# Mutating a minibinder against a YlbF family regulator

The target is a YlbF family regulator from a Bacillota bacterium, possibly just one domain of it. Its binding site is largely helical and mixes aromatic and aliphatic side chains with many charged ones.

Target sequence: MRVYEKARELVEALKQEEIYSEFVKWQGQVFAAPRLKGMLLELRRHEFELHRQQLKGKEVCEEEKDNLRRLYETARQDDVINRYLDAEYRFSRMMLDIQKIINDAVPVKRPKN

The binder has 69 residues and meets the site with two helices.

Starting sequence: HHARSGSSARDRRRRRAERMLSGLFEELEHLFSILASDDDLSDEERDDIEAEILFLYRQASILYRELQQ

Predicted complex (target, then binder):
Amino acid sequence: MRVYEKARELVEALKQEEIYSEFVKWQGQVFAAPRLKGMLLELRRHEFELHRQQLKGKEVCEEEKDNLRRLYETARQDDVINRYLDAEYRFSRMMLDIQKIINDAVPVKRPKN
Amino acid sequence: HHARSGSSARDRRRRRAERMLSGLFEELEHLFSILASDDDLSDEERDDIEAEILFLYRQASILYRELQQ
């Protein structure tokens, strides 16, 4: 069958979207520039640590959140970083939306009313 | 109270998002651990891991913000 054939058709449709080609383009630009890649990875490591503290119930002050926001605003002054972050968001949004369509339409374990 | 039909569907979607977020965080911890501890990574392997970290974290960030609403 046929469900895997349709999945491949979905992938081909996805790859024809401008959202996908823009993500690949700007991802390539970031990874071709070690300074930009390093900056993004350090920011994401900081975000990850802060979010992990929040999930553990630890208090994260507004100053730390504001500092992270300001670091991203500074990083976005670089045109490549700015365009990458926008493309990354749109692509991630699309992929999550696809996941939600599948999950909402084909629930696996749920007691009926 | 018994008028919870819409709330129940919303609760199920929220629980699914919470599970997805937890799984993403576990994978992110694993990927960061590999970067920190594996000195034998090729440049290509390192780039692949770093790209995955950026992408997975963006998805986690989106889900986290949705759970705050």

All structures and binding effects here are computed predictions, not measurements. Each mutant is made from and compared with the incumbent, the best design so far, and is carried forward only if it does better. Target residues are always labelled as such; the rest are the binder's.

## D47→S and I62→T

In helix 2, D47 touches target F31 and forms a salt bridge with target K37, while I62 nestles against target Y89, S92, R93 and L96. In this mutant, predicted binding is greatly diminished. S47 loses the bridge, and T62 reaches only target L96. Either loss could be responsible.

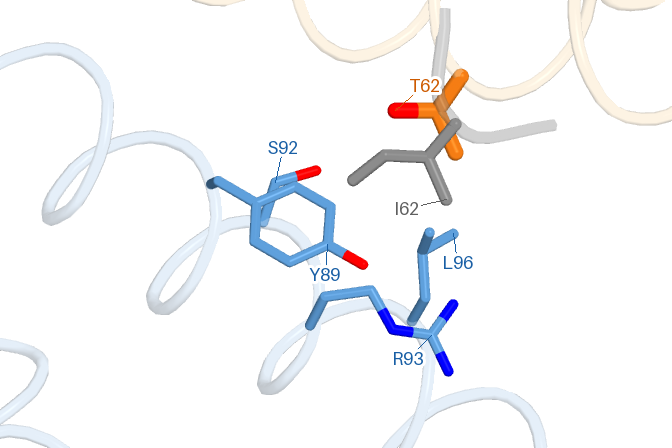
I62→T beside target Y89, S92, R93 and L96, with the old side chain gray, the new one orange and target residues blue. The close-ups each come from a single predicted structure, whose polar contacts are dashed; the text counts only contacts that most of the models share.

## L21→E

L21, in helix 1, has no steady contact with the target. L21→E pushes predicted binding upward, and the mutant becomes the incumbent. E21 hydrogen-bonds to target H51 and rests against target L55, while binder Y57 also gains contact with that histidine. Engaging an idle position may explain the gain.

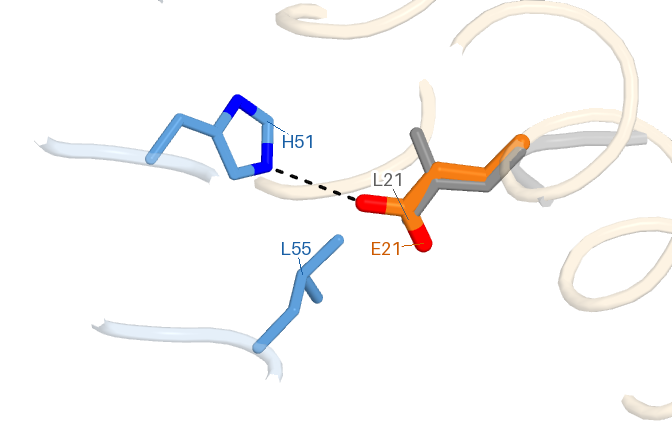
L21→E beside target H51 and L55.

## A36→D

A36, also in helix 1, makes no lasting target contact. With A36→D, modelled binding weakens sharply. No reliable bound arrangement emerges, so contacts cannot explain the result. Aspartate, a poorer helix former than alanine, may unsettle the binder itself.

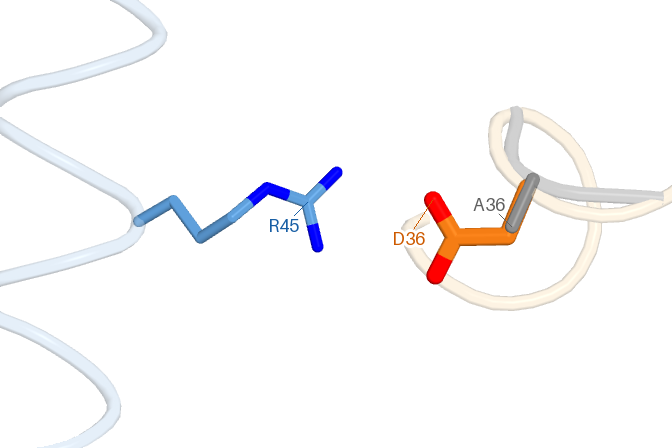
A36→D, overlaid on the earlier design's pose, near target R45.

## E21→N and L28→V

In helix 1, E21 contacts target H51 and L55, and L28 leans on target F48. The mutant's predicted binding is roughly preserved, so the incumbent stays. V28 still reaches the ring, but N21 has no steady partner. Either the E21 contacts are dispensable or valine offsets their loss.

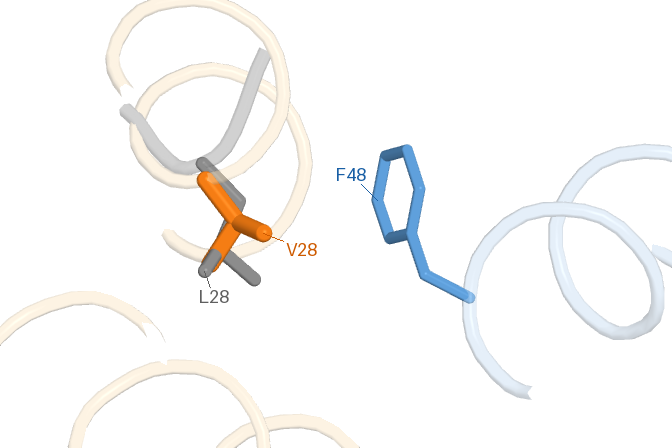
L28→V beside target F48.

## D48→E

Binder D48 sits in helix 2 without a steady target partner. Basically, D48→E moves predicted binding nowhere, and it is not kept. E48 does not engage the target either, which probably explains the indifference.

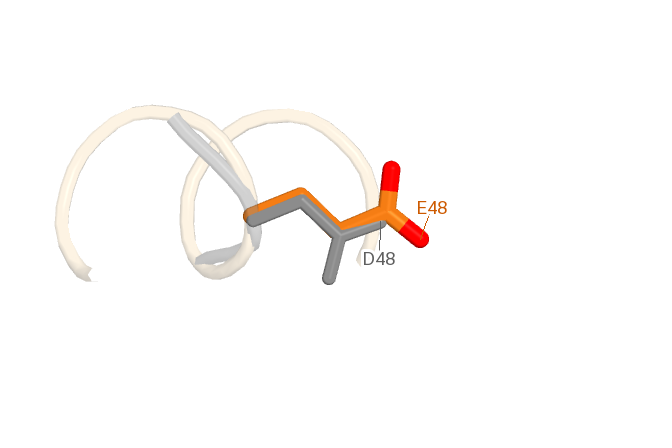
D48→E, with no target residue close enough to draw.

## M20→E and L63→V

M20 in helix 1 grazes target L96, Q99 and N103, and L63 in helix 2 lies against target L96. With both mutations, computed binding weakens greatly. The complex has no dependable pose. Adding charge and shortening a side chain might each spoil the nonpolar cover over target L96, but their effects cannot be separated.

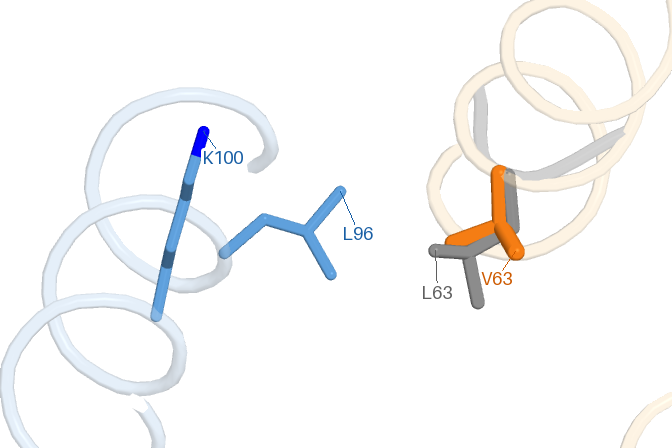
L63→V beside target L96 and K100.

## L28→F and Y64→K

L28 touches target F48, while Y64 in helix 2 lies against target H51 and L55. This mutant's expected binding is severely diminished, and its placement is uncertain. Phenylalanine may crowd target F48, or lysine may be a poor substitute for tyrosine's broad ring.

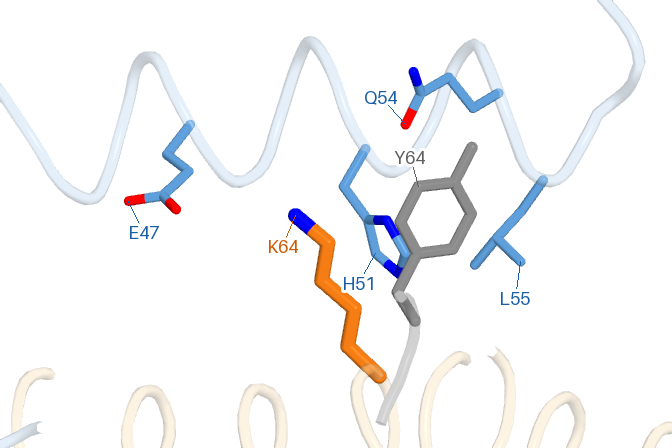
Y64→K beside target E47, H51, Q54 and L55.

## F55→W

F55, in helix 2, fits against target F91, S92 and M95. F55→W pushes predicted binding steeply downward. Tryptophan keeps those partners and adds target F23, but binder R16, L54 and Y57 lose interactions with target D104, Y84 and H51, respectively. The larger ring plausibly shifts the binder, so a local gain carries distant costs.

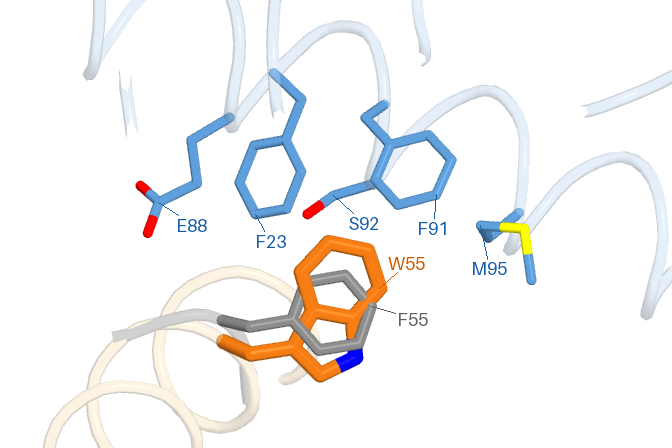
F55→W beside target F23, E88, F91, S92 and M95.

## Q59→W

Q59, a turn further along helix 2, touches target S92 and L96. With Q59→W, predicted binding weakens drastically. No trustworthy pose remains to inspect, though tryptophan may simply be too bulky here.

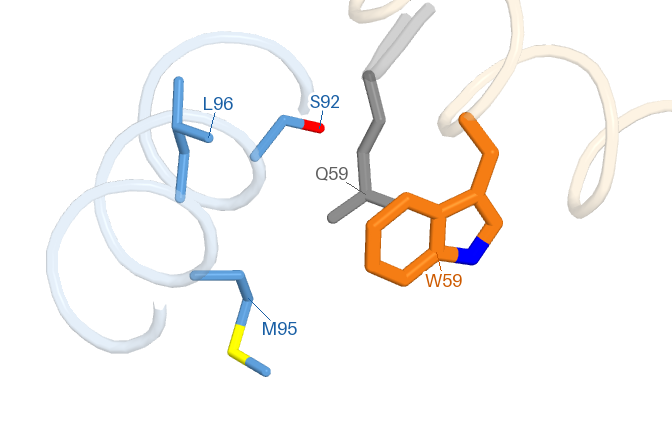
Q59→W beside target S92, M95 and L96.

## E50→Q and Q59→E

E50 in helix 2 contacts target F31, K37 and L41, forming a salt bridge with the lysine; Q59 meets target S92 and L96. The mutant's modelled binding is greatly diminished, with no clear docking arrangement. Net charge is unchanged, but Q50 cannot form a salt bridge and E59 may partly bury a charge. Either could matter.

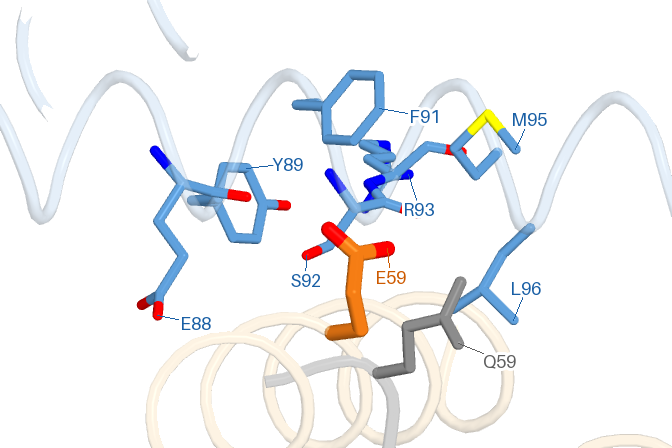
Q59→E, overlaid on the earlier design's pose, with target E88, Y89, F91, S92, R93, M95 and L96.

## D47→E

D47 rests on target F31 and pairs with target K37. D47→E drives predicted binding far downward and leaves the pose unresolved. Since the charge is retained, the likelier cause is the extra methylene, which may misplace the carboxylate.

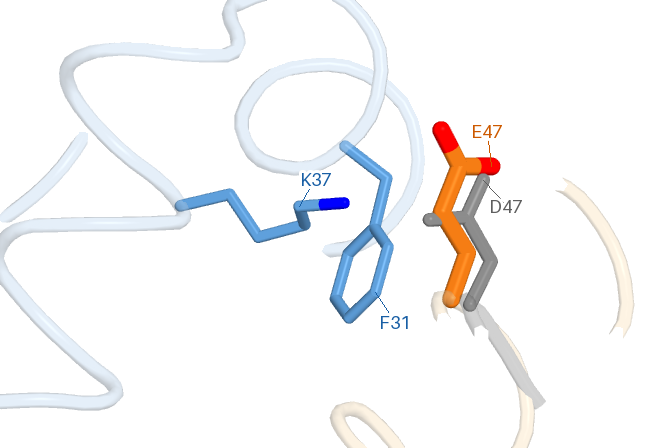
D47→E, overlaid on the earlier design's pose, beside target F31 and K37.

## I62→D

I62 sits among target Y89, S92, R93 and L96. With I62→D, computed binding weakens sharply. Aspartate touches target Y89 and hydrogen-bonds to target S92 but abandons the other two. Among the losses elsewhere, F55 leaves target M95. A hydrogen bond apparently cannot repay the lost nonpolar packing.

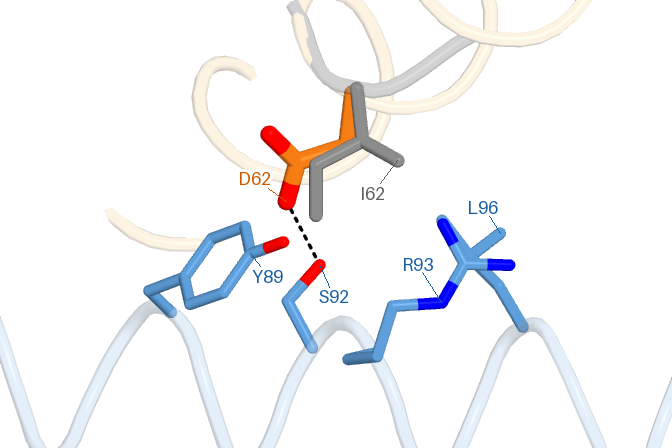
I62→D beside target Y89, S92, R93 and L96.

## F55→Y

This mutation adds a hydroxyl to the ring that contacts target F91, S92 and M95. The mutant's predicted binding is heavily diminished. Y55 holds no steady contact, and binder L54 and Y57 lose hydrogen bonds to target R44 and H51. Together with the tryptophan result, this suggests a space with little tolerance for added bulk or polarity.

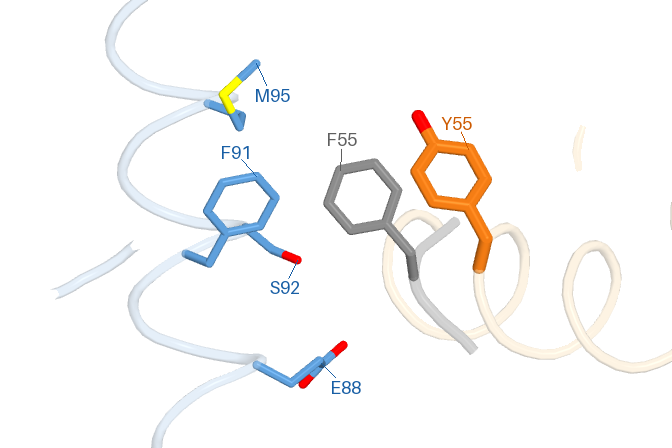
F55→Y beside target E88, F91, S92 and M95.

## F25→M and L28→I

In helix 1, F25 spans target F48, H51, R52 and L55, and L28 also meets target F48. The pair pushes predicted binding upward and joins E21 in the incumbent. Both new residues keep the same partners. Elsewhere, M20 and Y64 gain contact with target Q99 and Q54, while E29 and L54 lose target F48 and Y84. The helices may settle more comfortably, but neither mutation can be credited alone.

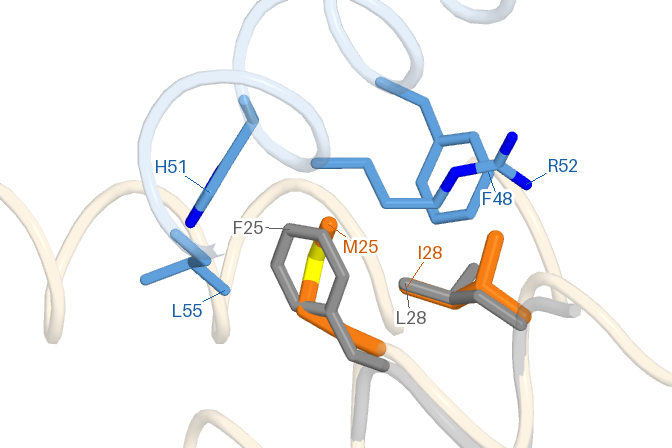
F25→M and L28→I beside target F48, H51, R52 and L55.

## S61→Q

S61, in helix 2, only brushes target E47 and H51. With S61→Q, predicted binding holds about steady, so serine stays. Glutamine hydrogen-bonds to target E47, and E29 regains target F48. The new bond may do little more than replace bonds to water.

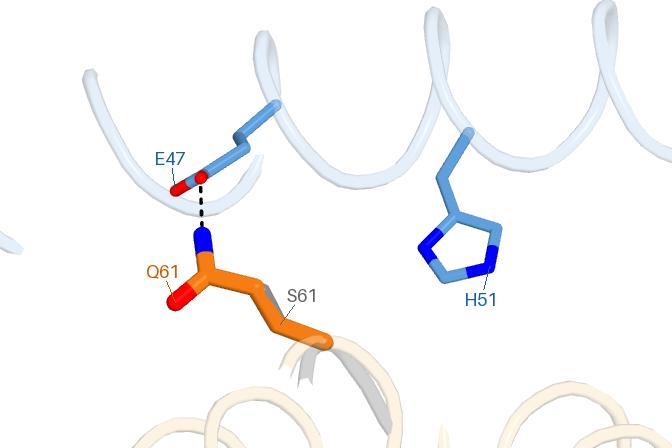
S61→Q beside target E47 and H51.

## I62→M

Here an unbranched side chain replaces the isoleucine contacting target Y89, S92, R93 and L96. The mutant's expected binding is greatly diminished. Methionine keeps those partners, but E21 leaves target L55, L54 loses its backbone hydrogen bond to target R44, and Y57 switches its hydrogen bond from target H51 to the backbone of target E47. Isoleucine's shape seems to matter alongside its nonpolar character.

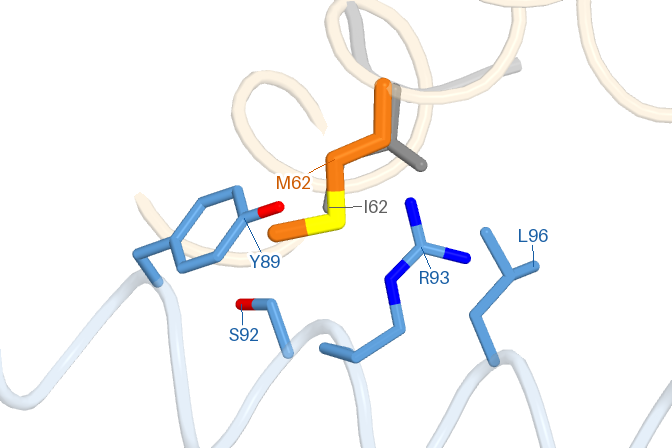
I62→M beside target Y89, S92, R93 and L96.

## Y64→I

Y64 now lies against target H51, Q54 and L55, hydrogen-bonding to the glutamine. Y64→I pushes modelled binding downward. Isoleucine retains only target H51, and E21 also loses target L55. Tyrosine's reach and hydroxyl probably both help cover this patch.

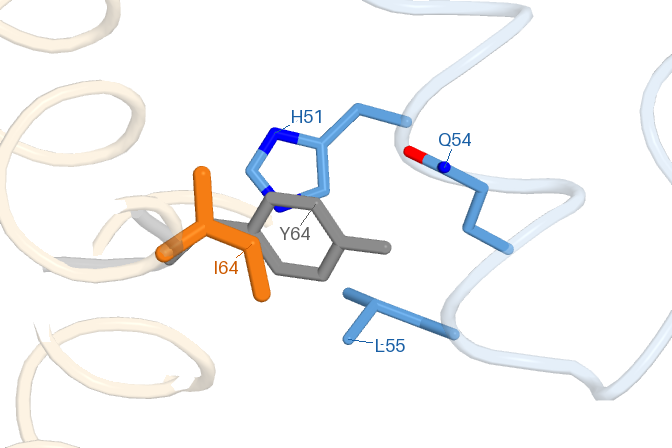
Y64→I beside target H51, Q54 and L55.

## M25→V

M25 stretches across target F48, H51, R52 and L55. With M25→V, predicted binding weakens. Valine reaches only target F48, and although E29 regains that ring, Y57 loses its hydrogen bond to target H51. Valine is probably too short for a surface that phenylalanine and methionine both span.

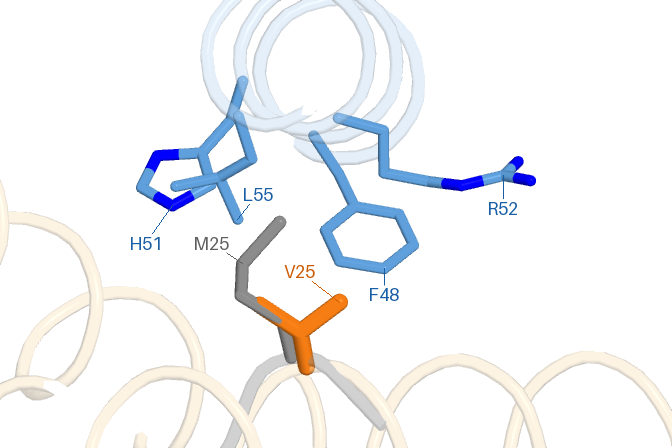
M25→V beside target F48, H51, R52 and L55.

## The design with L21→E, F25→M and L28→I

The last incumbent is the best design overall. It is predicted to bind better than the start, and its interface is modelled with confidence.

Final sequence: HHARSGSSARDRRRRRAERMESGLMEEIEHLFSILASDDDLSDEERDDIEAEILFLYRQASILYRELQQ

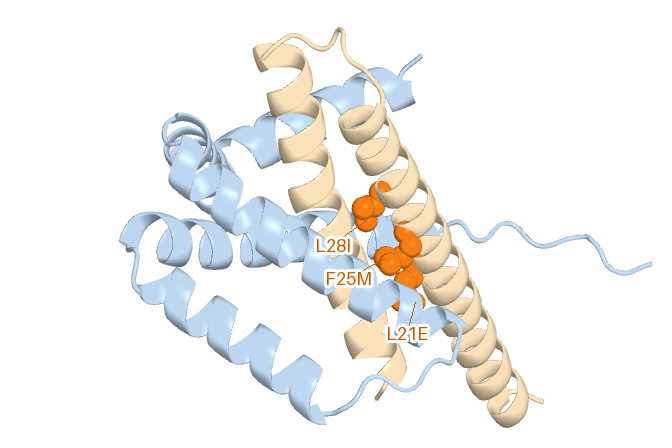
The final complex, with the target pale blue, the binder pale orange and side chains that differ from the start as orange spheres.

## What this target wants

The predictions favor a closely fitted helix 2, with phenylalanine at 55 against target F91 and M95, isoleucine at 62 against target Y89 and L96, and tyrosine at 64 beside target H51, Q54 and L55. They also favor keeping D47 and E50 near target K37, and Q59 and L63 on target L96, although E50 and L63 change only in double mutants. Binder L54, Y57 and R58 make broad contacts, and R16, E29 and E66 add salt bridges, but none is tested by mutation.

On helix 1, the favored combination is glutamate at 21 near target H51, a long nonpolar side chain at 25, and a branched aliphatic one at 28 against target F48.

The predictions argue against larger rings at 55, tryptophan at 59, aspartate at 36 or 62, and short side chains at 25 or 64. Even D47→E and I62→M fare badly, which suggests that this site needs matching shape as well as matching chemistry.